# Refining a nanobody against a bacterial cupin domain protein

The target is a bacterial (S)-ureidoglycine aminohydrolase cupin domain-containing protein, and the binder is a 118-residue nanobody.

Target sequence: MSNIVIKQLSDVEIDNMGILNWPIWTCEVSEFPWKYDVEESCLILEGEVSVAAGSDTVQIKAGEFVIFPKGLACVWKVTKPIRKHYQFGG

Starting binder sequence: EVQLVESGGRLVRTGGSLRLSCAASGSTSSIHYMGWFRQAPGKEREVVALIDSRTGSTWHADFVKGRFTISRDNAKNTVYLQMNSLKPEDTAVYYCAAKVLSRADPYWGQGTQVTVSS

Here is the predicted structure of the unmutated complex.
Amino acid sequence: MSNIVIKQLSDVEIDNMGILNWPIWTCEVSEFPWKYDVEESCLILEGEVSVAAGSDTVQIKAGEFVIFPKGLACVWKVTKPIRKHYQFGG
Amino acid sequence: EVQLVESGGRLVRTGGSLRLSCAASGSTSSIHYMGWFRQAPGKEREVVALIDSRTGSTWHADFVKGRFTISRDNAKNTVYLQMNSLKPEDTAVYYCAAKVLSRADPYWGQGTQVTVSS
């Protein structure tokens, strides 16, 4: 199992965590390798991506809150353009 | 591709301060974030601080929080690490890193030695 965590957060949780103040990242349809130097937390606003890590593939879509663990090596395959809030570290 | 040149590492006394610099050149528009890592003898390389190249958002490891500050020159692809209240355990080779979207591993500089004497 990859250690990618996917959660559904309420609007209250999103507000309390200050997520809407985190910087925005966007990505067009593409495929690329990635390795996480630090844990990264994301709220997906738009798009879809499959993230392959080892033998596991995780599907991620708009509305989901995702935590990528430090050290994760993966391949991102963006199938619909991504727009997300993100924060380094937790 | 991206080339990184660190400078500023030297011998300082405990409690002292030091500022490291890292100049990036080459395909610098592709840089997603930059950062500082360090490696002490017999230890694995560890992340010290990161700065997002586009937004300027920063992150600092807990073991340096309040003592080290990463920053960048708004007009250039140069990042700095201001190191205050230095301790002997901060002794390490400090590496500049630049992360680009198309690569799993960052680009690395050659490193600059910081030595903190008691």
């Amino acid at each position: 199992m990859s250690n990618i965590v996917i959660k559904q957060l309420s609007d209250v949780e999103i507000d309390n965590m200050g997520i809407l103040n985190w910087p925005i990242w966007t990505c067009e349809v593409s495929e690329f390798p990635w390795k996480y130097d630090v844990e990264e937390s994301c709220l997906i606003l738009e798009g879809e991506v499959s993230v392959a890590a080892g033998s596991d593939t995780v599907q991620i879509k708009a509305g989901e809150f995702v935590i990528f663990p430090k050290g994760l090596a993966c391949v991102w395959k963006v199938t619909k353009p991504i727009r997300k809030h993100y924060q380094f570290g937790g | 591709e991206v080339q990184l040149v660190e400078s500023g590492g030297r011998l300082v006394r405990t409690g002292g301060s030091l500022r490291l610099s890292c100049a990036a050149s080459g395909s610098t528009s592709s840089i997603h974030y930059m950062g500082w890592f360090r490696q002490a003898p017999g230890k694995e390389r560890e992340v010290v601080a990161l700065i997002d190249s586009r937004t300027g958002s920063t992150w600092h490891a807990d073991f340096v929080k309040g003592r080290f500050t990463i920053s960048r020159d708004n007009a250039k692809n140069t990042v700095y690490l201001q190191m205050n209240s230095l301790k002997p355990e901060d002794t390490a080779v400090y590496y500049c890193a630049a992360k680009v979207l198309s690569r799993a591993d960052p680009y690395w500089g050659q490193g600059t030695q910081v030595t903190v004497s008691s």

Residues are numbered sequentially along each chain, without an antibody numbering scheme. The site on the target is rich in aromatic strand residues, including W25, F32, W34, Y86 and F88. It also holds the charged K35 and a loop carrying D37 and V38.

In the starting binder, H32 and Y33 of CDR1 and K99, L101 and A104 of CDR3 gather around target W34. Framework V47 joins L50 and W59 of CDR2 against target V38.

All structures and binding effects described here are predicted by computation, and none has been measured. Each variant is made from the running best, initially the starting binder, and compared with it.

## 1. D52M

Computed against the running best, D52M is negative for binding. In CDR2, binder D52 forms a hydrogen bond with target Y86. Methionine trades this for packing against target Y86 and F88, while binder Y33 loses contact with target W34 and binder T55 with target P23. The new nonpolar contact probably cannot repay these losses, and D52 stays.

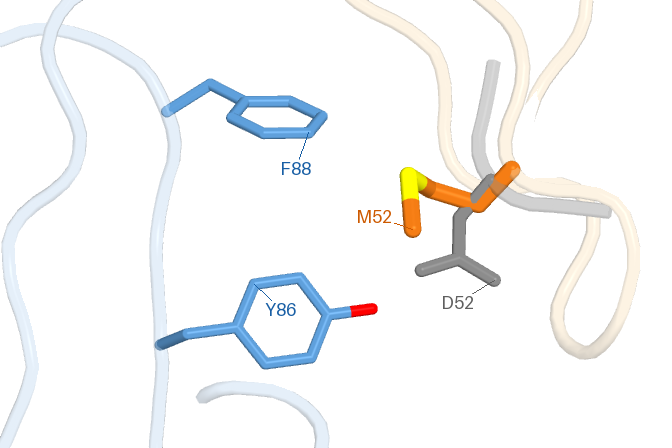
D52M beside target Y86 and F88, with the old side chain gray, the new one orange and target residues blue. In every panel, a dashed line is a polar contact in that particular model; the text counts only contacts that most of the models share.

## 2. H32W and A104W

Predicted binding by the H32W and A104W variant resembles that of the running best. In CDR1, binder H32 touches target W25 and W34, whereas tryptophan touches only W25. In CDR3, binder W104 keeps alanine's contact with target P33 but exchanges target W34 for A73. Binder R54 also gains a hydrogen bond to the backbone of target I24. Gains and losses may cancel, and neither replacement is kept.

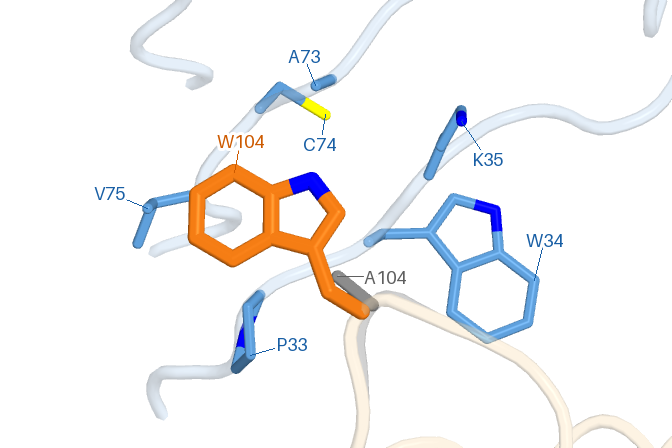
A104W with target P33, W34, K35 and A73 through V75.

## 3. H32N and S57N

If you make H32N and S57N in this binder, predicted binding stays put. The smaller binder N32 holds on to target W34 but lets go of W25. In CDR2, binder S57 only grazes target P23 and F88, while asparagine settles against P23. The exchange seems even, and the running best is unchanged.

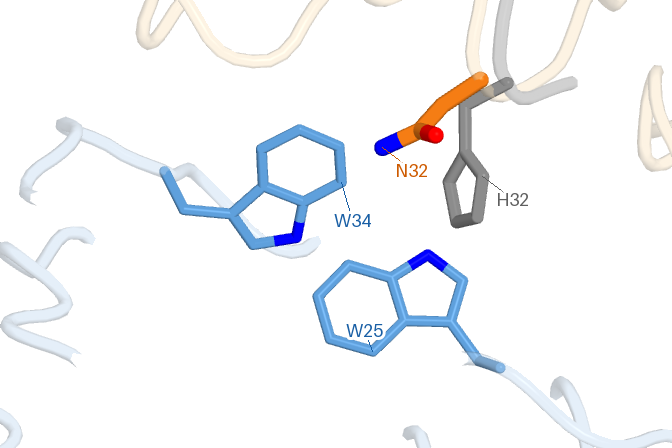
H32N with target W25 and W34.

## 4. L50F and L101W

The L50F and L101W variant is predicted to lose a great deal of affinity. Beforehand, binder L50 rests on target V38, and binder L101 lies against target W25, F32 and W34. The variant cannot be placed reliably on the target, so its contacts are unknown. Larger rings may crowd the interface, but neither replacement can be blamed alone. Both are dropped.

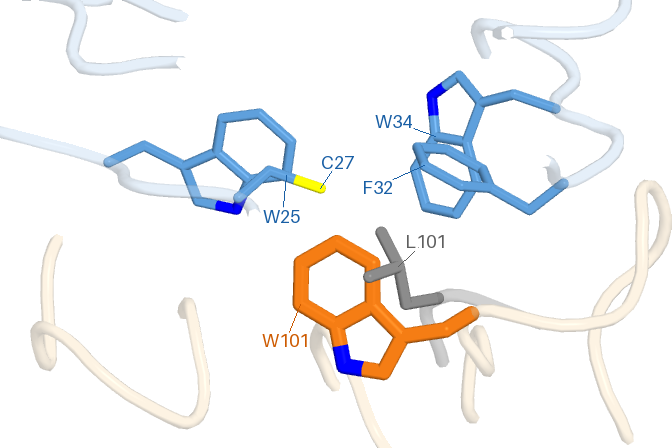
L101W with target W25, C27, F32 and W34.

## 5. A104W

In the A104W variant, the modelled interaction with the target is preserved. Binder W104 retains alanine's contacts with target P33 and W34 and reaches target A73 as well. There appears to be room for a large ring here but little reward for it, so alanine stays.

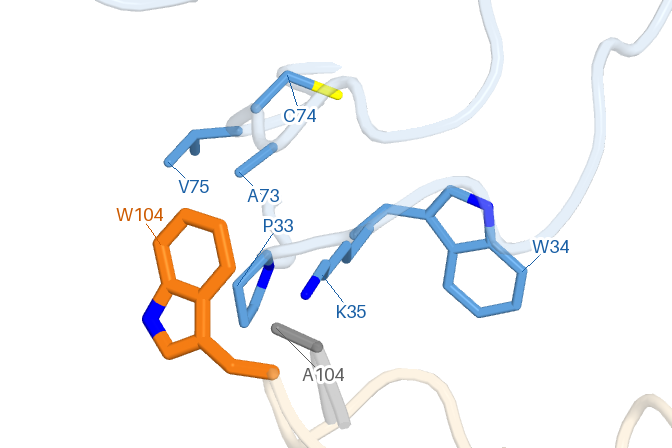
A104W with target P33 through K35, A73, C74 and V75.

## 6. W59V

With W59V, the binder is predicted to hold the target less tightly. Binder W59 spans target V38 and F88, whereas valine reaches only F88. A new backbone hydrogen bond between binder A104 and target K35 does not make up the difference. The broad indole ring probably covers this hydrophobic patch better, and W59 is retained.

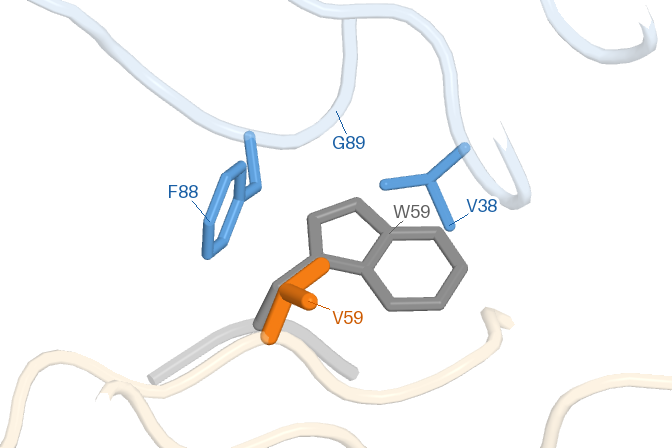
W59V with target V38, F88 and G89.

## 7. H32Q and L101R

Computed against the running best, H32Q with L101R is positive for binding. Binder Q32 keeps target W34 and gives up W25. Of leucine's aromatic partners, binder R101 keeps only target F32, but it forms a salt bridge with target E28. Elsewhere, binder D105 gains a salt bridge with target K35, and binder A104 leaves target P33.

The new charge pairs plausibly outweigh the lost packing, although the effects of the two replacements cannot be separated. Both are carried forward.

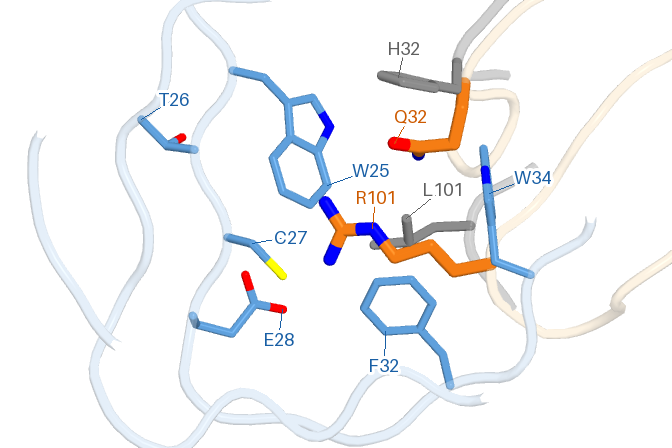
L101R and H32Q with target W25 through E28, F32 and W34.

## 8. R103F

Predicted binding by the R103F variant trails that of the running best. At this CDR3 position, arginine and phenylalanine alike merely brush target P33, so the contacts do not explain the decline. Binder R103 stays.

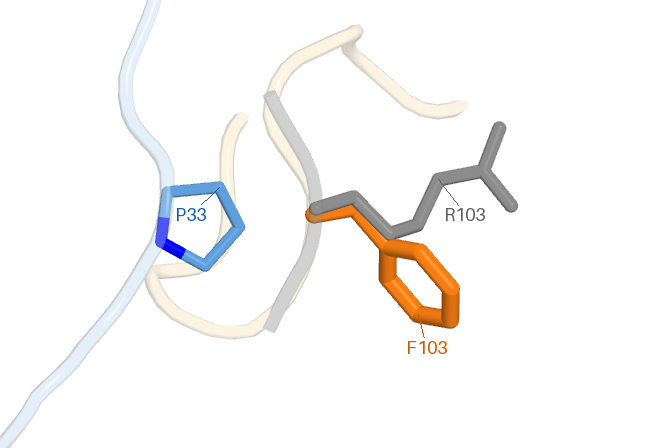
R103F with target P33.

## 9. R101S

If you make R101S in this binder, predicted binding goes down. Serine loses arginine's salt bridge with target E28 and only skims target F32 and P33. The bridge between binder D105 and target K35 also disappears. Length, positive charge or both seem to matter at binder position 101, and arginine is retained.

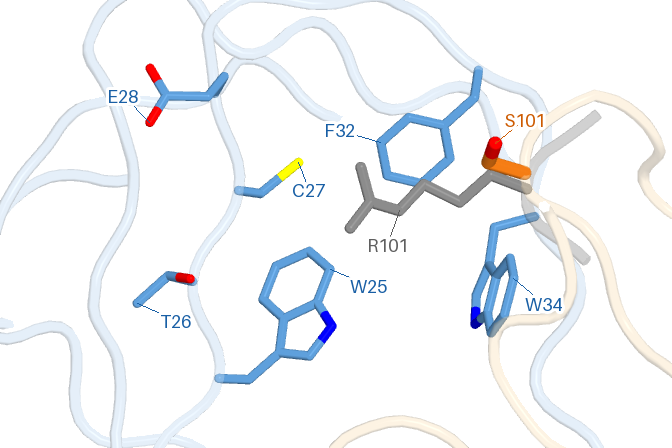
R101S with target W25 through E28, F32 and W34.

## 10. P106D

The P106D variant is predicted to gain affinity. In CDR3, binder P106 has no lasting contact with the target. Aspartate sits near the like-charged target D37, and binder K99 loses its salt bridge to that residue. Both changes would ordinarily be unfavorable, so the contacts do not account for the gain. Removing proline may let the loop adopt a better shape. P106D joins the running best.

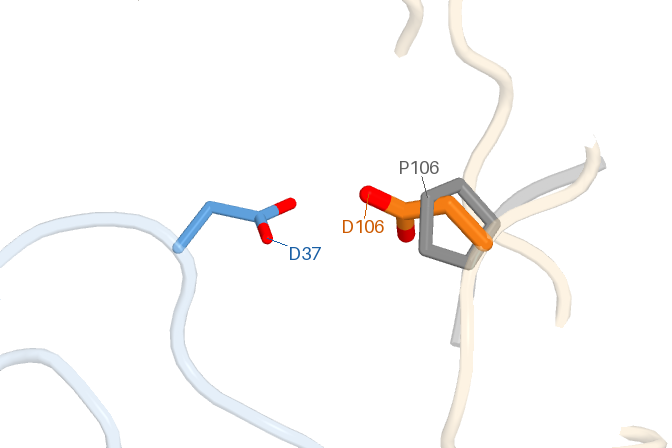
P106D with target D37.

## 11. R54G and R101P

In the R54G and R101P variant, the modelled interaction is greatly weakened. Binder R54 lightly touches target W25 and T26, while glycine makes no steady contact. Binder R101 now lies against target F32 and W34, as does proline, and binder Q32 even gains packing and a hydrogen bond with target W25.

These contacts leave so large a loss unexplained. Altered loop flexibility or the removal of positive charges could be responsible. Neither replacement is kept.

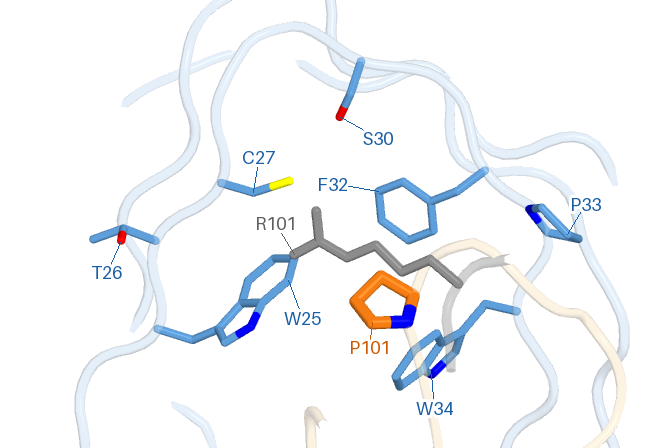
R101P with target residues including W25, F32, P33 and W34.

## 12. R101K

With R101K, the binder is expected to hold the target about as tightly. Lysine keeps arginine's contact with target F32 but not with W34. Set beside the serine result, this suggests that a long, positive side chain suffices. The running best keeps R101.

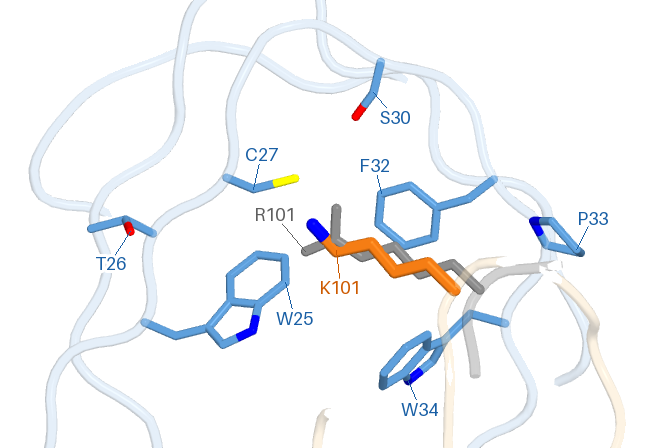
R101K with target residues including W25, F32, P33 and W34.

## 13. L50F and R101I

Computed against the running best, L50F with R101I is strongly negative for binding. Beforehand, binder L50 contacts target V38 and F88, and binder R101 contacts target F32 and W34. No dependable bound arrangement emerges for the variant. Both variants containing L50F behave this way, which casts suspicion on phenylalanine, but each also alters binder position 101. Both replacements are dropped.

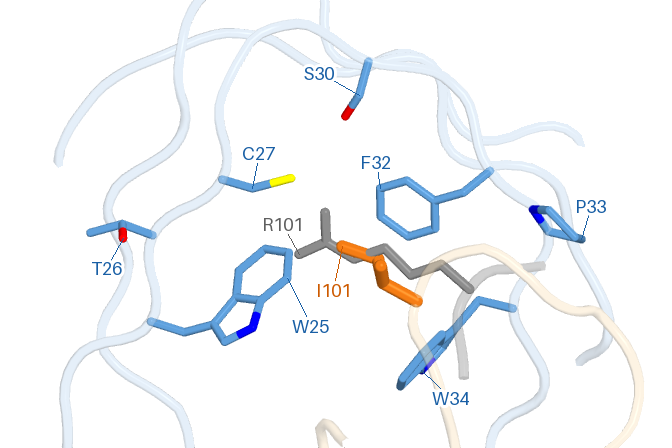
R101I with target residues including W25, F32, P33 and W34.

## 14. V100T

Predicted binding by the V100T variant surpasses that of the running best. Threonine swaps a methyl group for a hydroxyl at this CDR3 position and, like valine, hardly touches target W34. Binder A104, however, regains packing against that tryptophan, so the benefit may come indirectly through the loop's shape. V100T is carried forward.

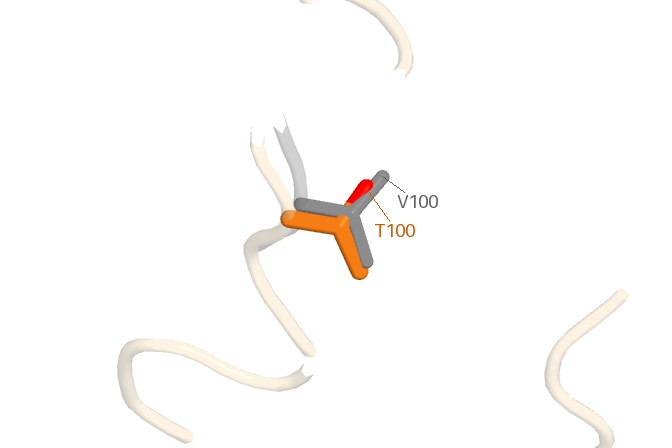
V100T, with no target residue near enough to be drawn.

## 15. R54Y and D106K

If you make R54Y and D106K in this binder, predicted binding goes down sharply. Binder R54 by now rests on target W25, a contact that tyrosine does not sustain. Binder K106 replaces the like-charge pairing at target D37 with packing and a salt bridge. Yet binder V47, L50 and A104 lose their contacts with target V38, F88 and W34, respectively.

An attractive local pair can thus accompany a poorer interface overall. Either replacement could be responsible, and neither is kept.

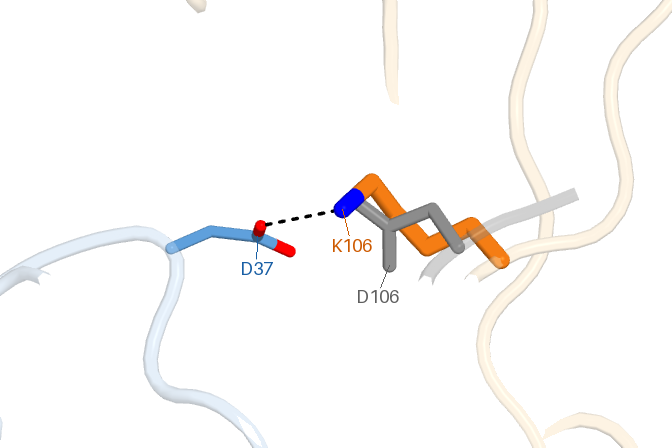
D106K with target D37.

## 16. S57N

The S57N variant is predicted to keep its affinity. Binder S57 sits at the fringe of target P23, Y86 and F88, and asparagine packs against P23. As in variant 3, this contact brings no evident benefit, so serine stays.

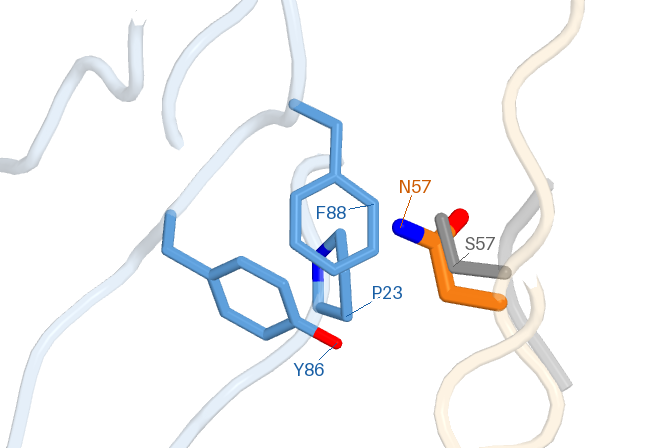
S57N with target P23, Y86 and F88.

## What this target wants from a binder

The overall best is variant 14, which carries H32Q, V100T, L101R and P106D. It is predicted to bind far better than the starting design, and its interface is modelled with confidence.

Final binder sequence: EVQLVESGGRLVRTGGSLRLSCAASGSTSSIQYMGWFRQAPGKEREVVALIDSRTGSTWHADFVKGRFTISRDNAKNTVYLQMNSLKPEDTAVYYCAAKTRSRADDYWGQGTQVTVSS

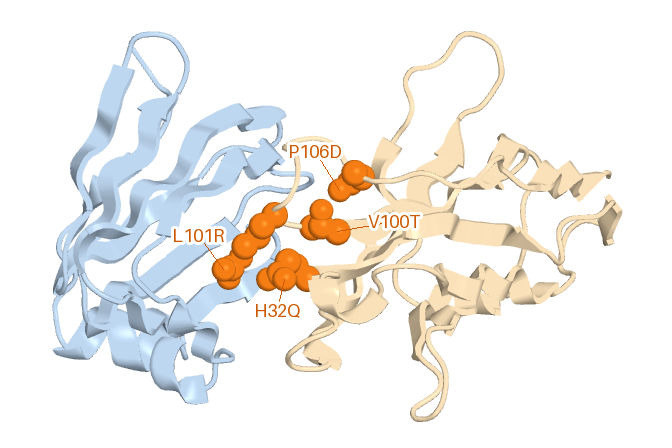
The final complex, with the target pale blue, the binder pale orange and side chains that differ from the start as orange spheres.

The predictions favor hydrophobic cover for target V38 and F88, supplied by binder L50 and the broad ring of W59. They also favor a hydrogen-bonding partner for target Y86 at binder position 52. Binder Y33 and K99, never replaced, lie against target W34 and form hydrogen bonds with target D37 and the K35 backbone, respectively.

In CDR3, the predictions favor a long, positive residue at binder position 101 against target F32, and the best design pairs binder D105 with target K35. Binder T100, R103 and D106 are preferred over the alternatives tried, for reasons that their direct contacts do not reveal. Binder positions 57 and 104 tolerate larger side chains without benefit.

On the same computed evidence, the binder replacements to avoid are D52M, W59V, R101S and R103F. The largest predicted losses come from pairs whose members were never tried alone: L50F with tryptophan or isoleucine at position 101, R54G with R101P, and R54Y with D106K.